The binder covered a patch of strands and flanking loops, with both hydrophobic and charged side chains, on a T9SS type A sorting domain-containing protein from a candidate division TA06 bacterium. Every structure and binding outcome here came from prediction rather than experiment.

The target: MGQNAPNPFKQLTTINYQLPQAGQVSLKIYNIAGQAVRTLVDEDKKVGSYEVVWDGKDESGQAVATGVYLYQIKAGKQGDIKKMIMLK

The starting antibody Fv: VH: QVQLQQSGAELVRPGTSVKISCKASGYPLGRLLVGWVKQRPGHGLEWIGDIMALLGYINYNEKFKGKATLTADTSSSTAYMQLSSLTSEDSAVYFCATPFGGNTYWGQGTTLTVSS VL: DIQMTQSSSSFSVSLGDRTTITCKASEDIYGLLAWFQQKPGNAPRLLISGDNKLGTGVPSRFSGSGSGKDYTLSITSLQTEDVATYYCQQPASDTITFGGGTKLEIK

A model of the two together, with the target as the first chain:
Amino acid sequence: MGQNAPNPFKQLTTINYQLPQAGQVSLKIYNIAGQAVRTLVDEDKKVGSYEVVWDGKDESGQAVATGVYLYQIKAGKQGDIKKMIMLK
Amino acid sequence: QVQLQQSGAELVRPGTSVKISCKASGYPLGRLLVGWVKQRPGHGLEWIGDIMALLGYINYNEKFKGKATLTADTSSSTAYMQLSSLTSEDSAVYFCATPFGGNTYWGQGTTLTVSS
Amino acid sequence: DIQMTQSSSSFSVSLGDRTTITCKASEDIYGLLAWFQQKPGNAPRLLISGDNKLGTGVPSRFSGSGSGKDYTLSITSLQTEDVATYYCQQPASDTITFGGGTKLEIK
């Protein structure tokens, strides 16, 4: 999974990831209190390369606070986690 | 309210290792982003790295890769920093700290003295 | 890494005066700058969080300003309890970095 771009971001950021094997993918955004604020991917996917966009909004559609967020991908036994920065 | 309690002062010889603990209360340790900071006289504050155990997130300052190892034990609510191959340059006060609820909570500091 | 420079390592100020402490980043940090206060023998204390809000229990005589690479901490009506070392910190890159610190003394 690549670093989100742009980072930092104000409105939209793109996360790229690759699946070498088909399977269930979960991609979630967490705040620094370890709470999930958004699920961007939660579905079965085929082998391939993917893009997903985060608009800086939580599950209720409200903009999240400016600051540090973590994004985690899980695909079978594989996973990755990175830090991103949301700007006002 | 989060509180962080660190282990006591250490006096150790060069070439050994030491493990400094940071016990959290008031919030589950695994959900905290626990950072570690080194302070030497004349060198200010240096960020070593941080860990969030719930997510398996660990990030190191490149300067401290190979020197510091960050771990956590959620069952004892304790984060750890191990420092290896100690030299006199590692003599410092070490802090754990975590951002939470619009504040930053700090441990009281652990003084490490590396002396022959 | 983003280097944080506090140009003054120390200076003296009279009680009741206004003073500023500066912090310069080597790259744009987009307003994401925190300030910490540290007194001898103690851990640092958050004064201004990275979203430019006062930390819990911090007096309103402290404020932060700046953008891009250039930031300031302002202390109005200096009190004796404000004698301390002040550090800026940026979290805008993967490696968190601090300024070298500015020690504030009373004349």

Numbering runs sequentially along each chain. Binder residues are marked VH or VL, and unmarked residues belong to the target. Each trial was built on the best design so far, called the reference.

## Trial 1: VH 31 and 99

VH Arg31Lys changed a CDR-H1 residue hydrogen-bonded to the Gly34 backbone, and VH Pro99Glu a CDR-H3 residue resting on Ile32. The result was a tighter predicted binder, which became the reference. The lysine kept the backbone-to-backbone bond and now packed against Gly34, while the glutamate still touched Ile32. A snugger loop fit may have helped, though neither swap was tested alone.

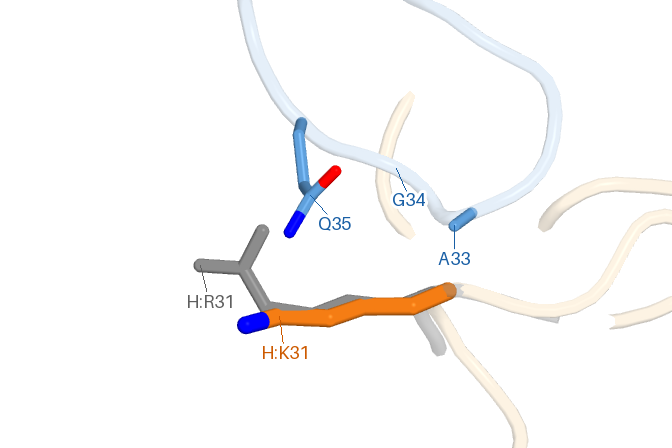
VH Arg31Lys beside Ala33, Gly34 and Gln35, with the old side chain gray, the new one orange and the target blue. Only one of the repeated predictions is pictured each time, with dashes for its possible hydrogen bonds; the discussion ignores those that don't recur across predictions.

## Trial 2: VH 33 and 57

VH Leu33Ile altered a contact with Ile32, and VH Tyr57Arg replaced a CDR-H2 ring lying across Leu70, Ile81, Lys82 and Lys83. The binding outlook was strongly negative. No reliable pose emerged. Arginine near two lysines could be repelled, and isoleucine's branching might fit poorly.

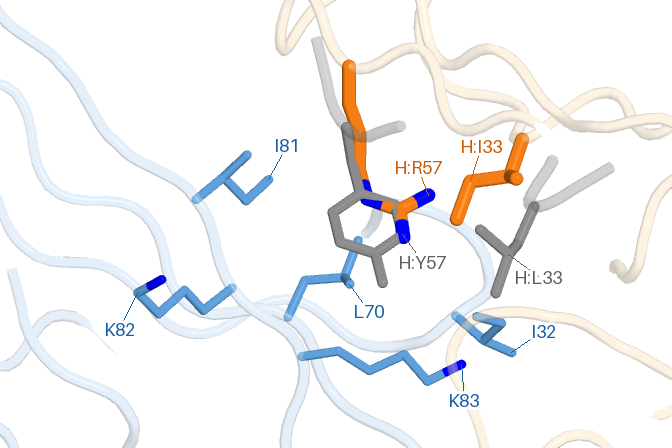
VH Tyr57Arg and Leu33Ile near Ile32, Leu70, Ile81 and Lys83.

## Trial 3: VH 55 and VL 31, 92 and 94

VH Leu55Ile changed a residue that packed on Tyr30, Leu70 and Ile81 and bonded to Gln72 through its backbone. VL Gly31Asn, Ala92Thr and Asp94Asn came with it, at positions making little or no contact. Bearing these swaps, the binder was predicted to bind more strongly, and all were carried forward.

The isoleucine added packing against Gln72. VL Asp51 gained a salt bridge to Lys88 and VL Ser93 a backbone bond to Lys83, although VH Tyr57 slipped off Lys83. The benefit may have been spread across both chains.

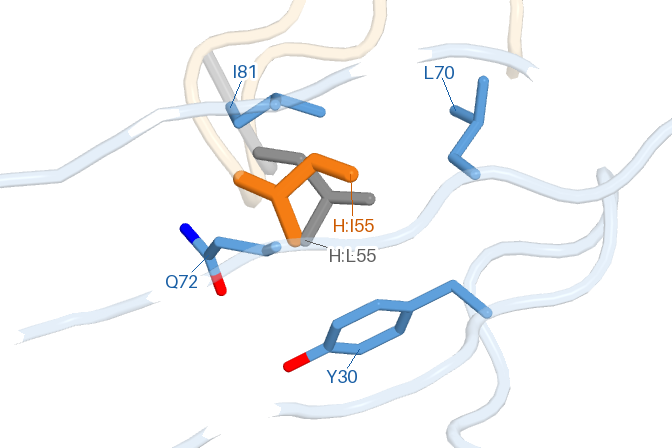
VH Leu55Ile among Tyr30, Leu70, Gln72 and Ile81.

## Trial 4: VH 31 and 55

VH Lys31Gln, against Gly34, was paired with VH Ile55Leu, beside Leu70 and Gln72. Compared with the reference, predicted binding was worse. Glutamine preserved the Gly34 contacts, but leucine gave up the packing on Gln72, making it the more visible suspect.

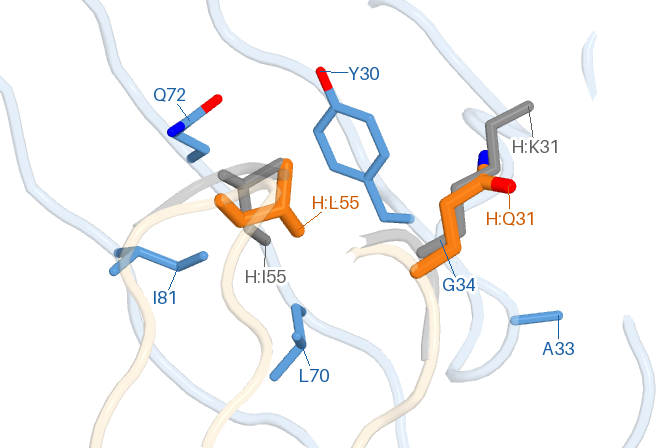
VH Ile55Leu and Lys31Gln near Gly34, Leu70 and Gln72.

## Trial 5: VH 31 and 100

VH Lys31Phe changed the partner of Gly34, and VH Phe100Ser removed a ring packed on Ala33. This made a far looser predicted binder. The new phenylalanine touched Ala33 and Gly34 but lacked the backbone bond, and the serine made no lasting contact. VH Tyr27 also lost its packing on Ala33, and VH Ile55 on Gln72. The grip on this loop had apparently loosened.

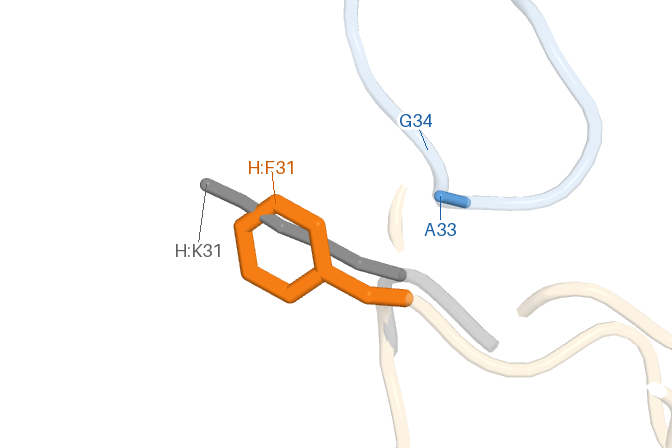
VH Lys31Phe beside Ala33 and Gly34.

## Trial 6: VH 52 and VL 51

VH Met52Gln replaced a side chain spanning Ile32, Gly34 and Leu70, while VL Asp51Trp replaced the acid paired with Lys88. The forecast for binding was sharply negative. Glutamine reached only Leu70, and tryptophan found no stable partner. A polar amide probably suited this greasy spot poorly, and the salt bridge was gone too.

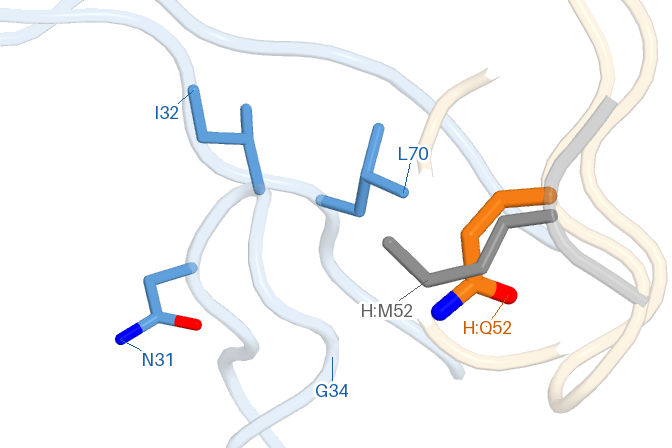
VH Met52Gln near Ile32, Gly34 and Leu70.

## Trial 7: VH 57 and VL 93

VH Tyr57Trp enlarged the ring on Leu70 and Ile81, and VL Ser93Thr changed a residue whose backbone bonded to Lys83. With these swaps, modelled binding strength was about the same, so the reference stayed. Tryptophan extended to Lys82 and Lys83, and threonine kept the bond. There seemed to be room for a larger aromatic, but no clear reward.

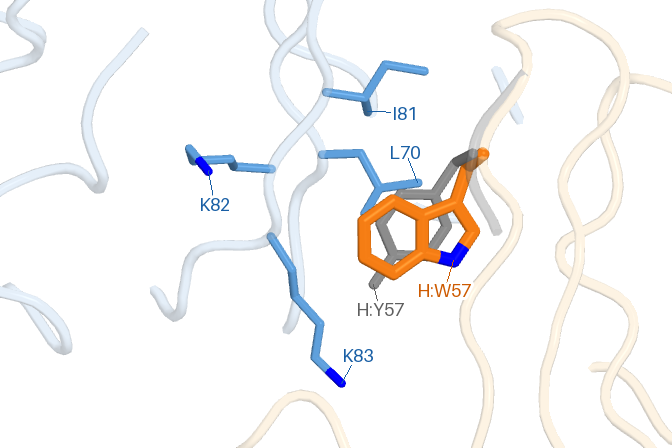
VH Tyr57Trp against Leu70, Ile81, Lys82 and Lys83.

## Trial 8: VH 27 and 56

VH Tyr27Asn removed a ring that packed on Ala33 and hydrogen-bonded to its backbone. VH Gly56Ser changed a residue that only grazed Ile81. The prediction came out far worse than the reference. Asparagine, probably too short, lost hold of Ala33, and packing by VH Lys31 and Phe100 on the same loop disappeared. The serine remained peripheral.

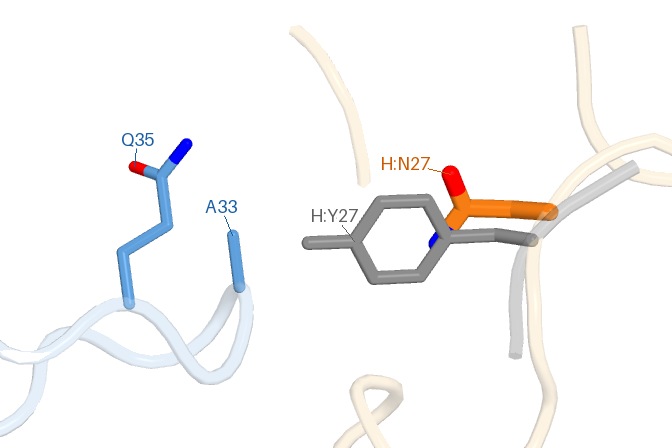
VH Tyr27Asn near Ala33 and Gln35.

## Trial 9: VH 27 and VL 51

VH Tyr27Trp put a larger ring at Ala33, and VL Asp51Pro removed the partner of Lys88. The resulting binder was predicted to be much looser. Tryptophan retained both the bond and the packing, whereas proline lost Lys88. The missing charge or a distorted CDR-L2 could have been responsible, though the tryptophan could not be cleared.

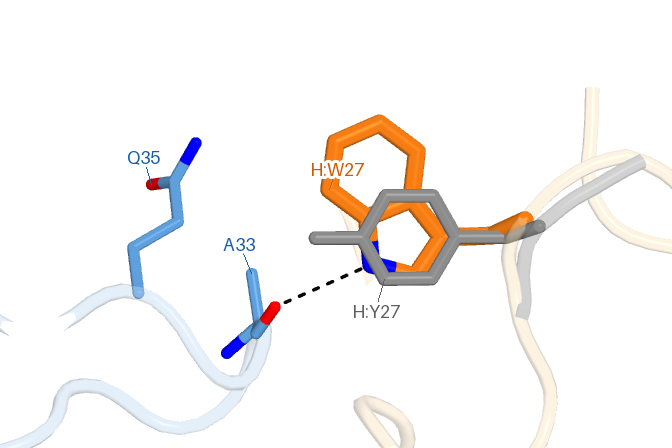
VH Tyr27Trp near Ala33 and Gln35.

## Trial 10: VH 33 and VL 93

VH Leu33Trp added bulk where leucine brushed Ile32, and VL Ser93Asp added charge at the backbone bond to Lys83. Prospects for binding looked far poorer. The model found no trustworthy pose, so crowding by tryptophan was only a guess.

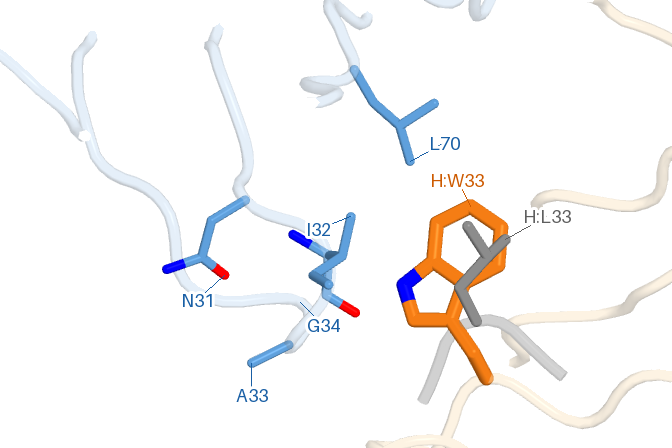
VH Leu33Trp near Ile32, Gly34 and Leu70.

## Trial 11: VH 33, 55 and 57 and VL 91

VH Ile55Val and Tyr57Val shortened the side chains covering Leu70 and Ile81. VH Leu33Ile and VL Pro91Phe changed light contacts, the former with Ile32 and the latter with Val68, Lys83 and Ile85. So altered, the binder was expected to bind far less strongly. It could not be placed with confidence. The valines may have left the hydrophobic strands poorly covered, but any of the swaps could have contributed.

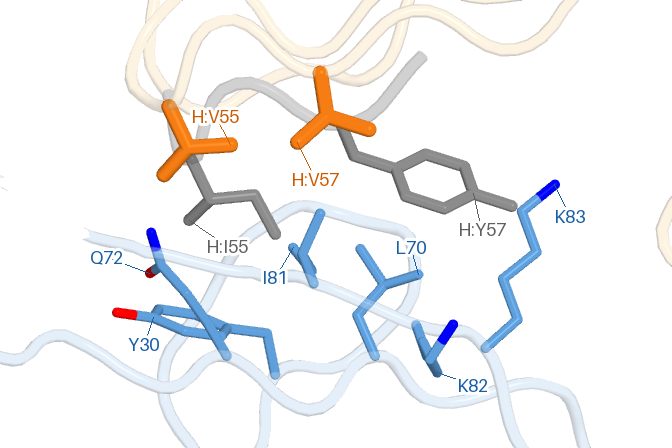
VH Ile55Val and Tyr57Val near Tyr30, Leu70 and Ile81.

## Trial 12: VH 33 and VL 96

VH Leu33Met and VL Ile96Gln changed residues that skimmed Ile32 and Lys83, respectively. Against the reference, computed binding was worse. Methionine packed on Leu70, glutamine stayed marginal, and VH Leu54 lost contact with Gly34. The longer side chain may have nudged its neighbors.

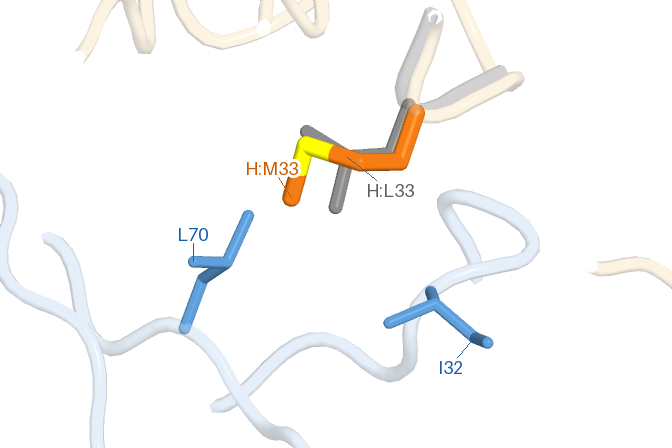
VH Leu33Met near Ile32 and Leu70.

## Trial 13: VH 57 and 99 and VL 30 and 96

VH Tyr57Asp put an acid against Leu70 and Ile81, and VH Glu99Thr changed a contact with Ile32. VL Tyr30Phe altered the ring on Pro8 and Leu87, and VL Ile96Thr a faint contact with Lys83. Together they gave a far looser predicted binder. There was no dependable pose to inspect, though a charge on hydrophobic strands was a plausible cause.

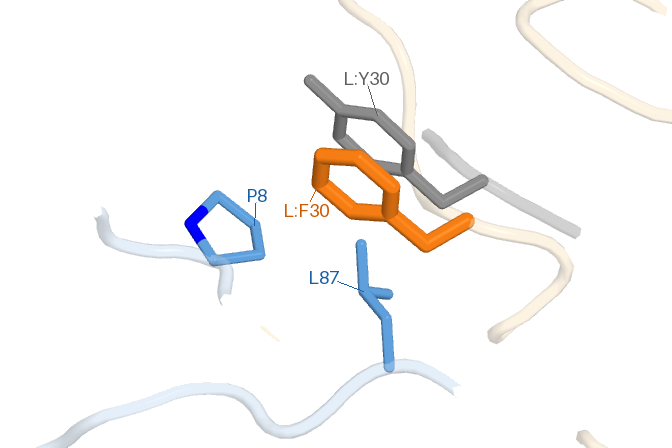
VL Tyr30Phe near Pro8 and Leu87, laid onto the reference pose.

## Trial 14: VH 55 and VL 94

VH Ile55Leu revisited the contact with Tyr30, Leu70, Gln72 and Ile81, alongside VL Asn94Asp at the fringe of Lys83. The binding outlook was negative. Leucine again lost the Gln72 packing, and the VL Asp51 salt bridge vanished. This echoed trial 4 and suggested that isoleucine fitted better.

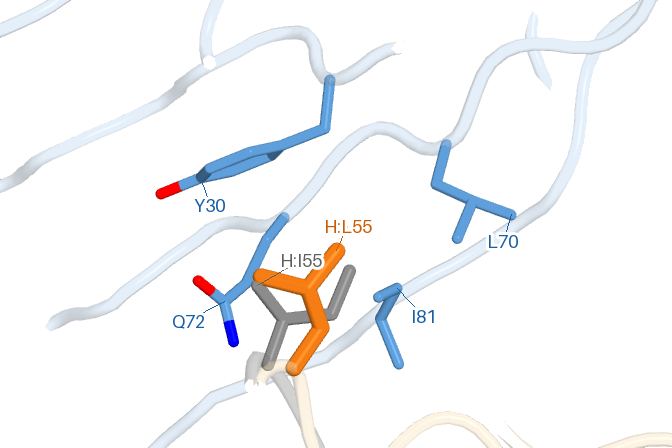
VH Ile55Leu among Tyr30, Leu70, Gln72 and Ile81.

## Trial 15: VH 31 and 55 and VL 91 and 92

VH Lys31Arg and Ile55Leu restored the starting residues at Gly34 and Gln72. VL Pro91Val and Thr92Ala changed residues lightly touching Ile85. Carrying these, the binder was predicted to bind much more weakly. Arginine still bonded to Gly34 but lost the backbone-to-backbone bond and the packing, while leucine lost the Gln72 packing. VH Phe100 left Ala33, and the bond to Lys83 moved from VL Ser93 to VL Asn94. Several small disruptions probably added up.

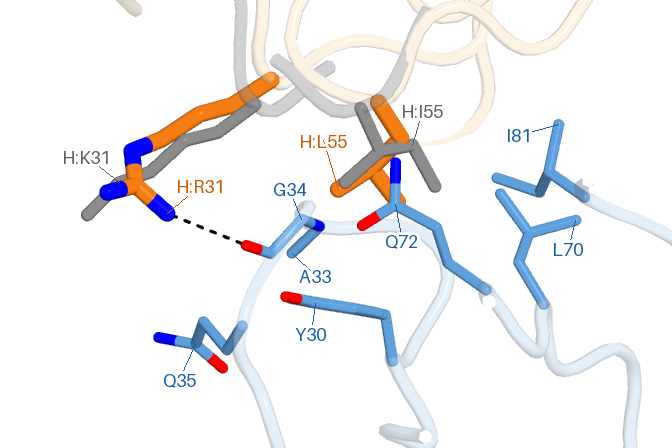
VH Ile55Leu and Lys31Arg near Gly34, Leu70 and Gln72.

## Trial 16: VL 32 and 93

VL Leu32Phe enlarged a CDR-L1 residue that packed only on Leu87, and VL Ser93Gly removed the side chain at the backbone bond to Lys83. Predicted binding was better, and this design became the reference.

Phenylalanine spread over Thr66, Gly67, Val68, Ile85 and Leu87, where glycine's lack of a side chain probably left room for a flat ring. VL Gly93 kept its bond, and VL Thr92 settled onto Pro8. The Lys88 salt bridge was lost, so it was evidently dispensable here. The wider packing likely mattered, although the swaps were not separated.

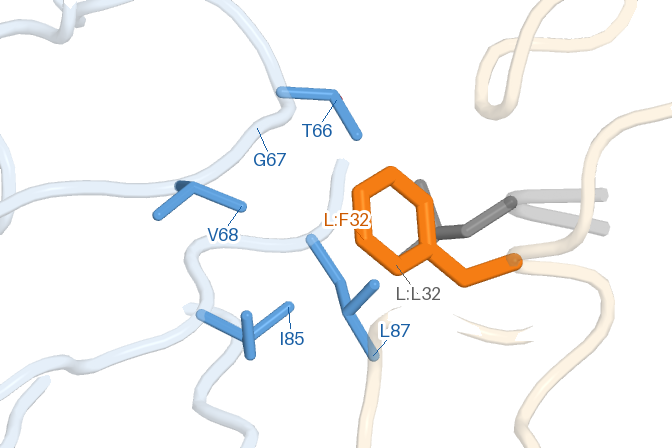
VL Leu32Phe against Thr66, Gly67, Val68, Ile85 and Leu87.

## Trial 17: VH 56 and VL 30

VH Gly56Asp added an acid at the edge of Ile81, and VL Tyr30Phe removed the hydroxyl from the ring on Pro8 and Leu87. The variant was predicted to bind about as tightly as the reference, which stayed. Contacts at both positions were unchanged, suggesting that the ring mattered more than its hydroxyl and that VH 56 had some freedom.

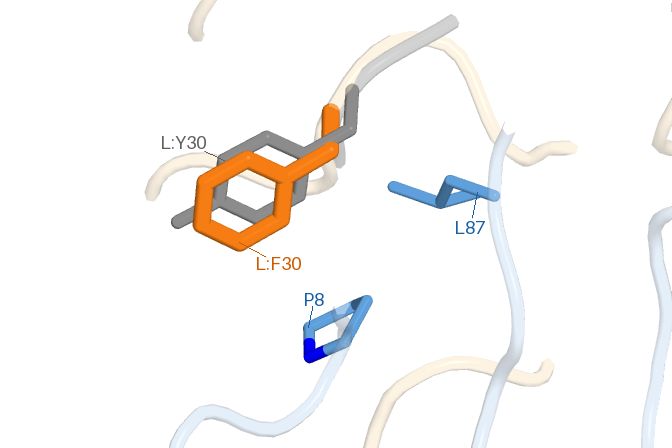
VL Tyr30Phe against Pro8 and Leu87.

## What the predictions favor

The best design came from trial 16, with far better predicted binding than the start and a confidently modelled interface. It carried VH Arg31Lys, Leu55Ile and Pro99Glu, plus VL Gly31Asn, Leu32Phe, Ala92Thr, Ser93Gly and Asp94Asn.

Its sequence: VH: QVQLQQSGAELVRPGTSVKISCKASGYPLGKLLVGWVKQRPGHGLEWIGDIMALIGYINYNEKFKGKATLTADTSSSTAYMQLSSLTSEDSAVYFCATEFGGNTYWGQGTTLTVSS VL: DIQMTQSSSSFSVSLGDRTTITCKASEDIYNFLAWFQQKPGNAPRLLISGDNKLGTGVPSRFSGSGSGKDYTLSITSLQTEDVATYYCQQPTGNTITFGGGTKLEIK

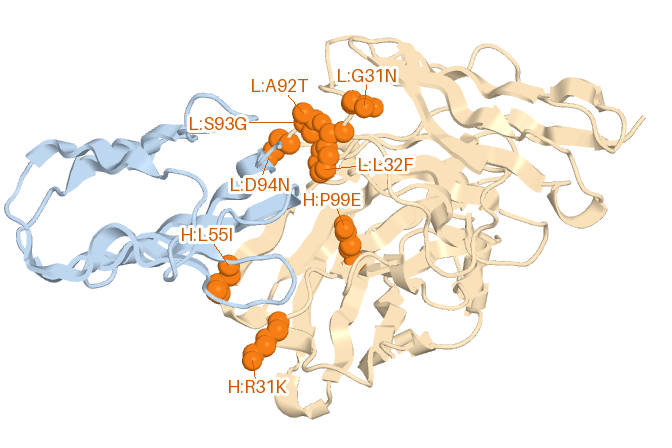
The whole final complex, target pale blue and binder pale orange, with side chains that differ from the start as orange spheres.

At the loop from Ile32 to Gly34, the predictions favor backbone hydrogen bonds from VH Tyr27 and Lys31, supported by hydrophobic VH Leu33, Met52 and Leu54. Over Leu70 and Ile81, they favor isoleucine at VH 55 and an aromatic at VH 57. The light chain does best with a ring at VL 30 for Pro8 and Leu87, phenylalanine at VL 32 over Val68 and Ile85, and backbone bonds from VL 91 and 93 to Lys83.

Since swaps always came in groups, the warnings are tentative. The predictions argue against replacing VH Leu33, putting small polar residues at VH 27 or 100, making VH 52 polar, giving VH 57 a charged or small side chain, and placing tryptophan or proline at VL 51.